# Editing a minibinder against toxin VapC4

The target is toxin VapC4 from Planctomycetota.

Target sequence: MKFAVIDTDVVSFAFRGDDRYSFYRPVVESTVPMISFMTYAEMRHGALNRNWGERRTNELLTFIENHFAIIQSDKSMADAWAMLRDAATRAGRVLRTADGWVAAAAVSRDIPLVSNNEKDFGYLPNLTLITDPAKRP

Starting binder: MTAEEQLIAIKEELVAAFIKHLLRKMRKEGDTELAELVEAIKEYFENNELSAEQLDEILEILDALFDEFARRVAEKEAAQ

Folding the sequences together gives this model.
């Protein structure tokens, strides 16, 4: 499969030049990387919350536009979200709303999720997770 | 929207994303030959109403072009 959904943490590593991106770079470069609408929202909110100026905000938006396609919400994704939230509840876990949308983007398109957050995604059904094993708890 | 219509819309989304991604990479590397092939696929995709099967066929062709592009990049780097 040539597509991957990239979680917010990994997008942030790439944008900031964080050393943790080194594990994910070959996966991202060998795929058609996509992001959930929720990752776009989280990155945008982060810029606002940190009081970034216009120049730095535009650098982020240009980076996103040049490297990723954005998966919009639709009924298939909403169905996946509901199923994942229910599965998390049955597993005795709390799936955060934002994480649910990111996972639902991947599940609804039947493509893997790339994320450094194995704890919050690794137990979810019907989700292929690509994550750096070196940081596993 | 029906389940079939949703599936077609998802496949269209993936095709569009793949085309955009390949053109950006191929143009950046100066591979005009492969870029022209992807452009032809883009015109076909944009000017026709395609079935799920036809969209899958396009995805397979794009995948093969991506693999060929990767091989060309690797050869170019090895020759430097």
């Amino acid at each position: 499969m040539k597509f991957a959904v990239i979680d917010t943490d990994v997008v942030s590593f790439a944008f900031r030049g964080d050393d943790r991106y080194s594990f994910y770079r070959p996966v991202v470069e060998s795929t058609v990387p996509m992001i959930s609408f929720m990752t776009y929202a989280e990155m945008r909110h982060g810029a606002l919350n940190r009081n970034w100026g216009e120049r730095r905000t535009n650098e982020l938006l240009t980076f996103i536009e040049n490297h990723f396609a954005i998966i919009q919400s639709d009924k298939s994704m909403a169905d996946a979200w509901a199923m994942l939230r229910d599965a998390a509840t049955r597993a005795g876990r709390v799936l955060r709303t934002a994480d649910g949308w990111v996972a639902a983007a991947a599940v609804s398109r039947d493509i893997p999720l790339v994320s450094n957050n194995e704890k919050d995604f690794g137990y979810l059904p019907n989700l292929t997770l690509i994550t750096d094993p070196a940081k596993r708890p | 929207m029906t389940a079939e219509e949703q599936l077609i819309a998802i496949k269209e989304e993936l095709v569009a994303a793949f085309i955009k991604h390949l053109l950006r990479k191929m143009r950046k590397e100066g591979d005009t030959e492969l870029a022209e092939l992807v452009e032809a696929i883009k015109e076909y995709f944009e000017n026709n109403e395609l079935s799920a099967e036809q969209l899958d066929e396009i995805l397979e062709i794009l995948d093969a072009l991506f693999d060929e592009f990767a091989r060309r990049v690797a050869e170019k780097e090895a020759a430097q």

All structures and effects on binding described here are computed predictions, and none is measured.

## 1. L14V

In the starting design, the first baseline, L14 of binder helix 1 rests against target F3 and M34. The L14V mutant is predicted to bind far more weakly than the baseline. It yields no reliable model of the complex, so its contacts are unknown. Valine may be too short to fill this hydrophobic site.

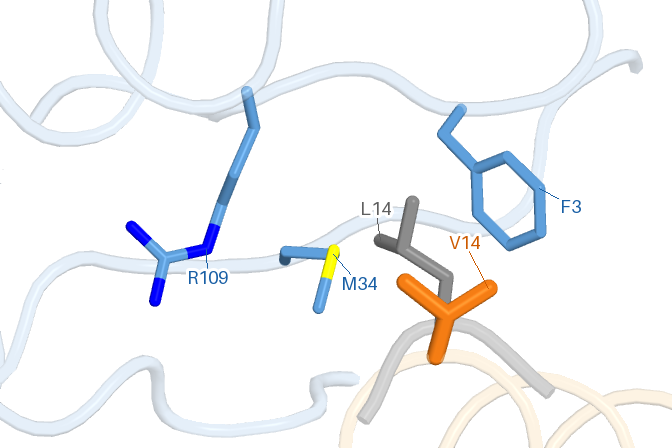
L14V beside target F3, M34 and R109, with the old side chain gray, the new one orange and target residues blue. Only one of the repeated predictions is pictured each time, with dashes for its possible hydrogen bonds; the discussion ignores those that don't recur across predictions.

## 2. E13V

Binder E13, in helix 1, lies against target I71 and forms a salt bridge with target R109. The predicted effect of E13V is strongly unfavorable. V13 only grazes target M34, and binder L59 and F66 lose contacts too. Valine probably lacks both the reach and the charge this spot needs.

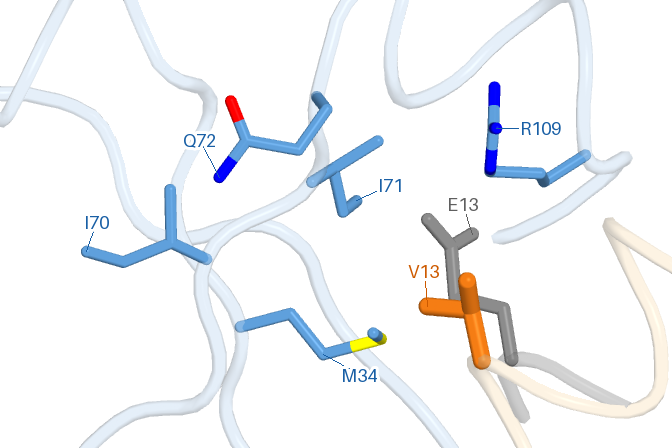
E13V with target M34, I71 and R109.

## 3. A17W+D63Q

Binder A17, in helix 1, brushes target V32, M34 and A69, while D63, in helix 3, forms a salt bridge with target K2. For A17W+D63Q, the computed call is strongly unfavorable. No trustworthy binding arrangement emerges. Tryptophan may crowd a tight space and glutamine removes a charge, but their effects cannot be separated.

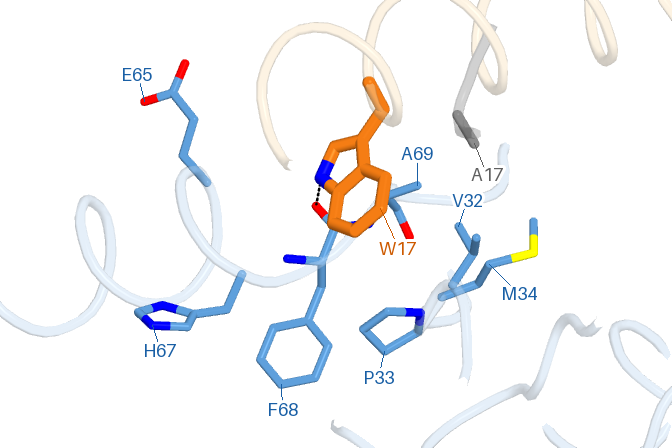
A17W near target V32, M34 and A69.

## 4. E13D+R24K

Binder E13 pairs with target R109, and R24, further along helix 1, touches target N66 and hydrogen-bonds to its backbone. E13D+R24K is expected to make the binder inferior to the baseline. D13 holds no consistent contact, and K24 still touches N66 but loses the hydrogen bond. Both edits preserve charge, which suggests that length or geometry matters at one or both positions.

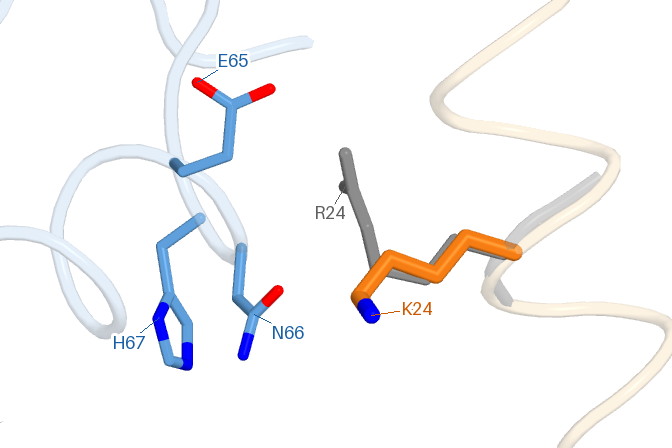
R24K with target E65, N66 and H67.

## 5. L14Y+F66Y

Binder L14 sits on target F3 and M34, and F66, in helix 3, on target K2, S30 and T31. Between L14Y+F66Y and the baseline, predicted binding favors the baseline by a wide margin. Y14 keeps both partners and adds target R109, including a backbone hydrogen bond, while Y66 comes away from the target. The larger residue at 14 might shift the binder, though either edit could be responsible.

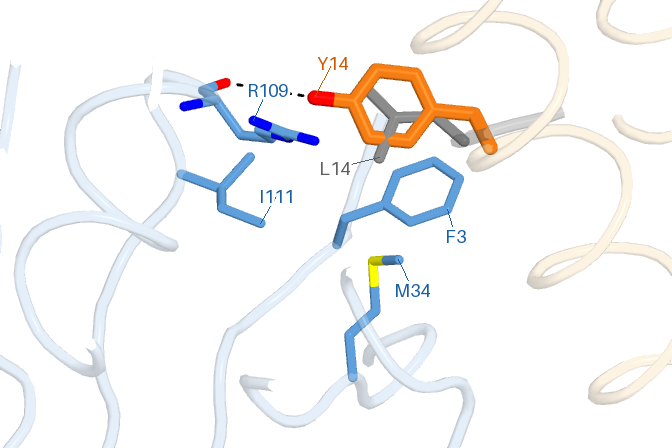
L14Y with target F3, M34, R109 and I111.

## 6. A17G+R24K

Binder A17 lightly meets target V32, M34 and A69, and R24 bonds to the backbone of target N66. The modelled binding of A17G+R24K is weaker than the baseline's. G17 no longer reaches M34, and K24 again loses the hydrogen bond. That repeated loss casts suspicion on lysine, but glycine may also loosen the helix.

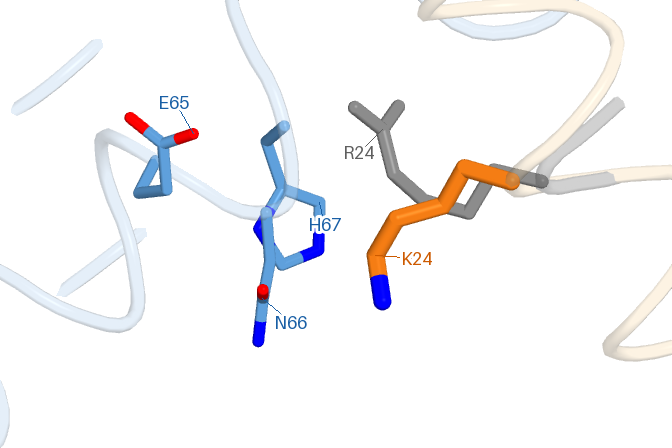
R24K beside target E65, N66 and H67.

## 7. L14V+D63E

Binder L14 spans target F3 and M34, and D63 pairs with target K2. L14V+D63E has a strongly unfavorable predicted effect. V14 retains only F3, and E63 gives up K2 for a faint contact with target M1. Binder Q6 and R24 also lose their hydrogen bonds. L14V alone is as damaging, so this says little about D63E.

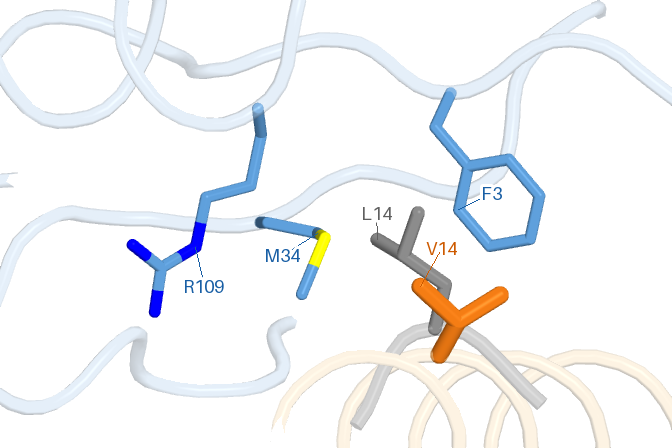
L14V with target F3, M34 and R109.

## 8. L14M

This edit again replaces binder L14, the partner of target F3 and M34. The computed call on L14M is neutral, and the baseline stays. M14 keeps F3 and trades M34 for target R109 and I111. A long, flexible hydrophobic chain apparently fills the site about as well as leucine, where valine falls short.

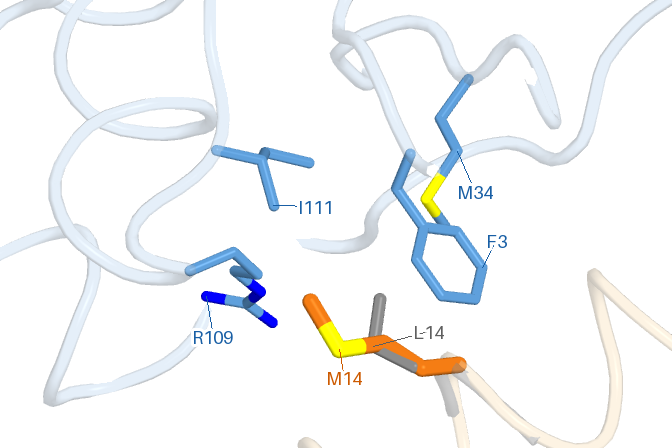
L14M with target F3, M34, R109 and I111.

## 9. F18P+H21G

In helix 1, binder F18 covers target K2, F3 and V32, while H21 touches target V32 and P33 and hydrogen-bonds to the backbone of target T31. F18P+H21G is expected to bind far worse than the baseline. P18 meets target M1 and V32, G21 loses its hold, and binder K20 loses its salt bridge to target E65. Proline and glycine both tend to destabilize helices, a likely problem in the middle of this one.

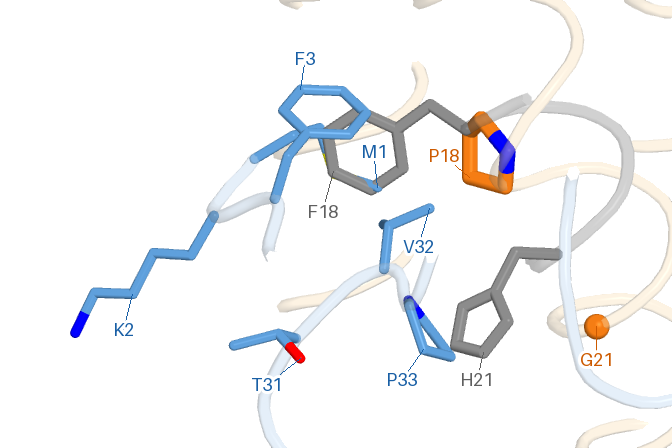
F18P+H21G near target M1, F3, T31, V32 and P33.

## 10. F66Q

Binder F66 leans on target K2, S30 and T31. F66Q and the baseline tie in predicted binding, and the edit is not kept. Q66 makes no lasting contact, while binder K20 gains a hydrogen bond to the backbone of target F68. The aromatic ring seems dispensable on this mostly polar patch.

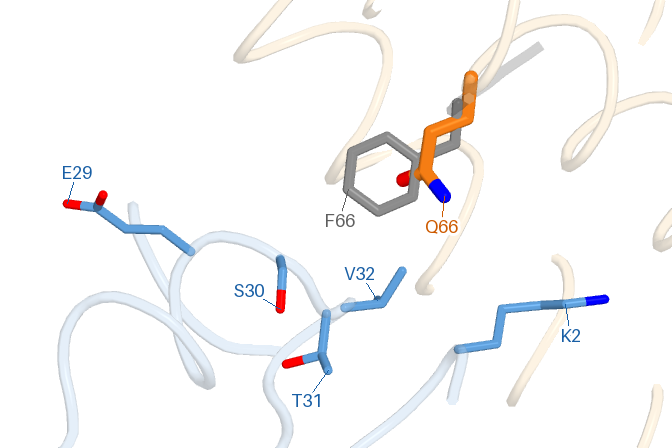
F66Q near target K2, S30 and T31.

## 11. I10D+K25H

In helix 1, binder I10 lies against target R109, and K25 just reaches target E29. The I10D+K25H mutant is predicted to bind much more weakly than the baseline. D10 forms a salt bridge with R109 but sits close to target D74, and H25 has no stable partner. Repulsion between the aspartates may outweigh the new bridge, although K25H could also contribute.

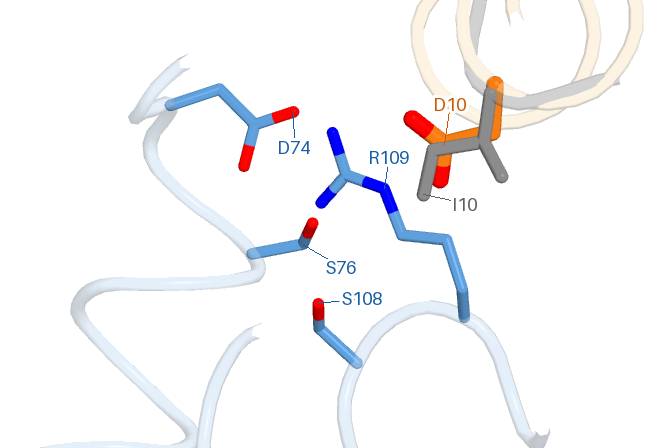
I10D with target D74 and R109.

## 12. F18Q+D63Y

Binder F18 contacts target K2, F3 and V32, and D63 pairs with that same K2. The predicted effect of F18Q+D63Y is unfavorable. Q18 keeps F3 and V32, while Y63 touches K2 without a salt bridge. Either the polar amide among hydrophobic neighbors or the lost charge pair could explain the decline.

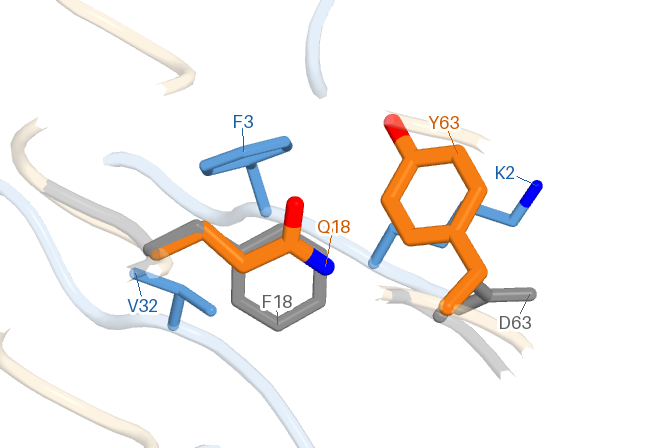
F18Q+D63Y with target K2, F3 and V32.

## 13. F18A

Here binder F18, which lies across target K2, F3 and V32, changes alone. The computed call on F18A is favorable, and this mutant becomes the baseline. A18 nestles against target M1 and F3, and binder K20 gains a hydrogen bond to the backbone of target F68. That bond also appears in poorer mutants, so it cannot be the whole explanation. Alanine, being small, nonpolar and helix-friendly, may leave room for the target's N-terminus without the drawbacks of proline or glutamine.

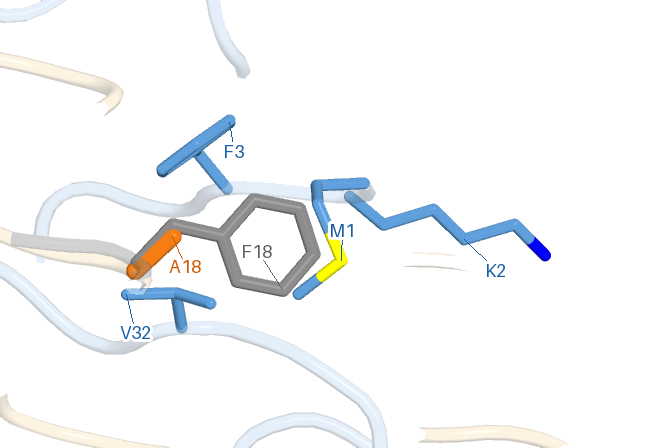
F18A with target M1, K2, F3 and V32.

## 14. L62R

In the new baseline, L62 of binder helix 3 touches target M1. L62R is expected to leave the binder inferior to the baseline. R62 only skims target V32, and binder A18 loses M1 as well. A charged side chain probably disrupts the hydrophobic cradle around that methionine.

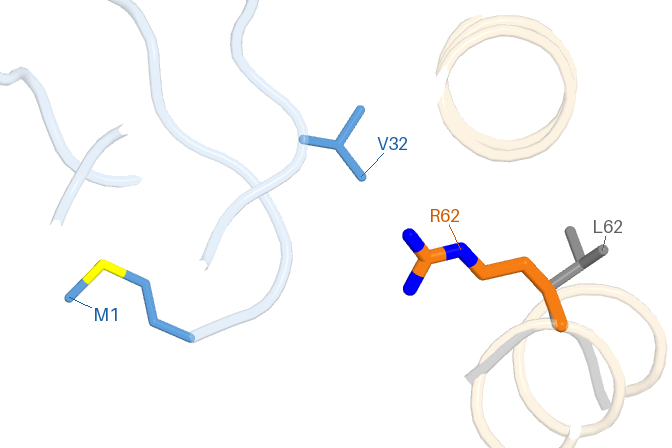
L62R near target M1 and V32.

## 15. H21T+K25R

Binder H21 touches target V32 and P33 and bonds to the backbone of target T31, while K25 has only a glancing contact with target E29. H21T+K25R has the advantage over the baseline in predicted binding, and both edits are carried forward. T21 keeps only V32. R25 lies along E29 and hydrogen-bonds to the backbones of target V28, E29 and T31. Arginine's several donors suit the carbonyls at the end of this target helix, and threonine may make room for it, but neither edit is tested alone.

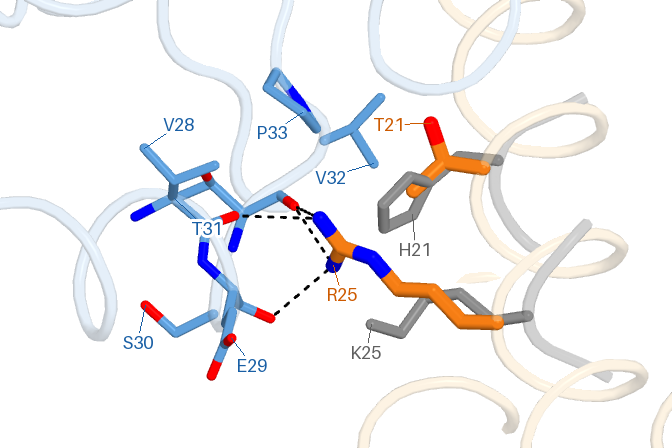
H21T+K25R with target V28, E29, T31 and V32.

## 16. A17F

Binder A17 now sits against target M34. The A17F mutant's modelled binding is weaker than the baseline's. F17 adds target A69, but binder E13 loses target I71, and binder K20 loses both its salt bridge to target E65 and its bond to the backbone of target F68. The ring plausibly wedges helix 1 away from the target, consistent with the earlier tryptophan mutant.

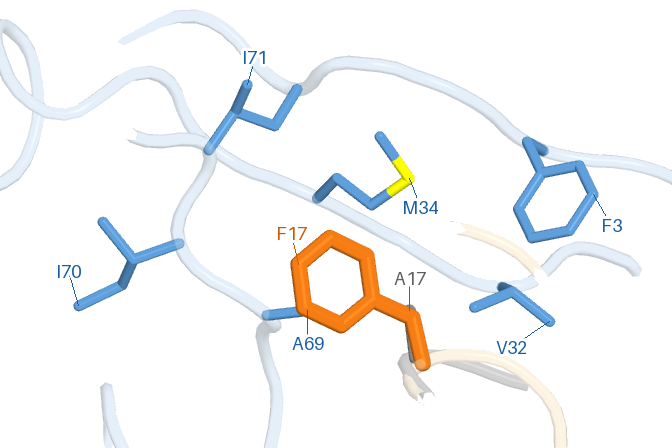
A17F with target M34, A69 and I71.

## 17. F66M+A70L

In helix 3, binder F66 touches target M1, S30 and T31, while A70 has no regular partner. The predicted effect of F66M+A70L is roughly nil, so the baseline stands. M66 keeps M1 and T31, and L70 picks up S30. The pair seems to redistribute much the same contacts along a tolerant edge.

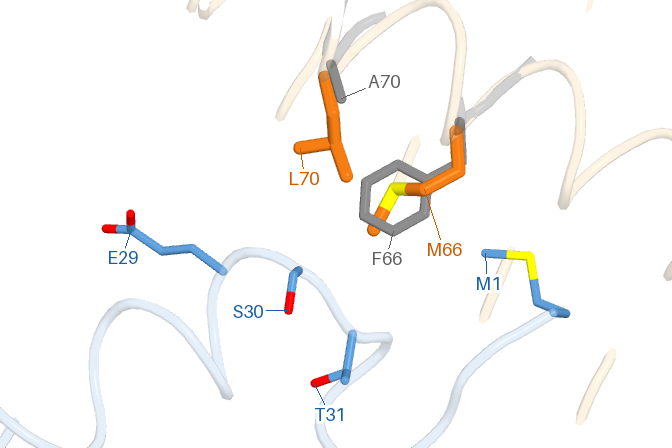
F66M+A70L with target M1, S30 and T31.

## The final design and what the target wants

The best design is the starting binder with F18A+H21T+K25R, and it is predicted to bind far better than the start, with a confidently modelled interface.

Final binder: MTAEEQLIAIKEELVAAAIKTLLRRMRKEGDTELAELVEAIKEYFENNELSAEQLDEILEILDALFDEFARRVAEKEAAQ

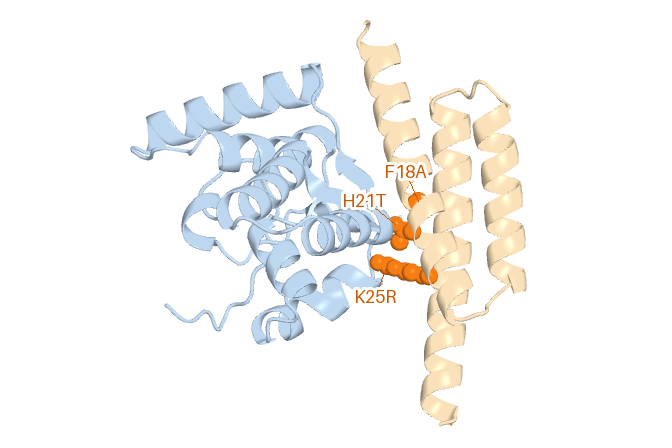
The whole final complex, with the target pale blue, the binder pale orange and the side chains that differ from the start as orange spheres.

The predictions favor an interface carried mainly by binder helix 1. Its center wants leucine or methionine at 14 against target F3, and alanine at 17 and 18 beside target M34, M1 and F3. From helix 3, L62 appears to help enclose target M1, while position 66 is forgiving.

Around that center, the predictions favor long charged side chains: binder E13 for target R109, K20 for target E65, R24 for the backbone of target N66, and R25, together with T21, for the backbone of target V28, E29 and T31. The support for K20 comes from contacts alone, and that for R24 and R25 from paired edits.

The predictions disfavor valine at 13 or 14, a bulky ring at 17 and arginine at 62. Paired edits also argue, less firmly, against aspartate at 10 near target D74, shorter charged residues at 13 and 24, and proline or glycine within helix 1.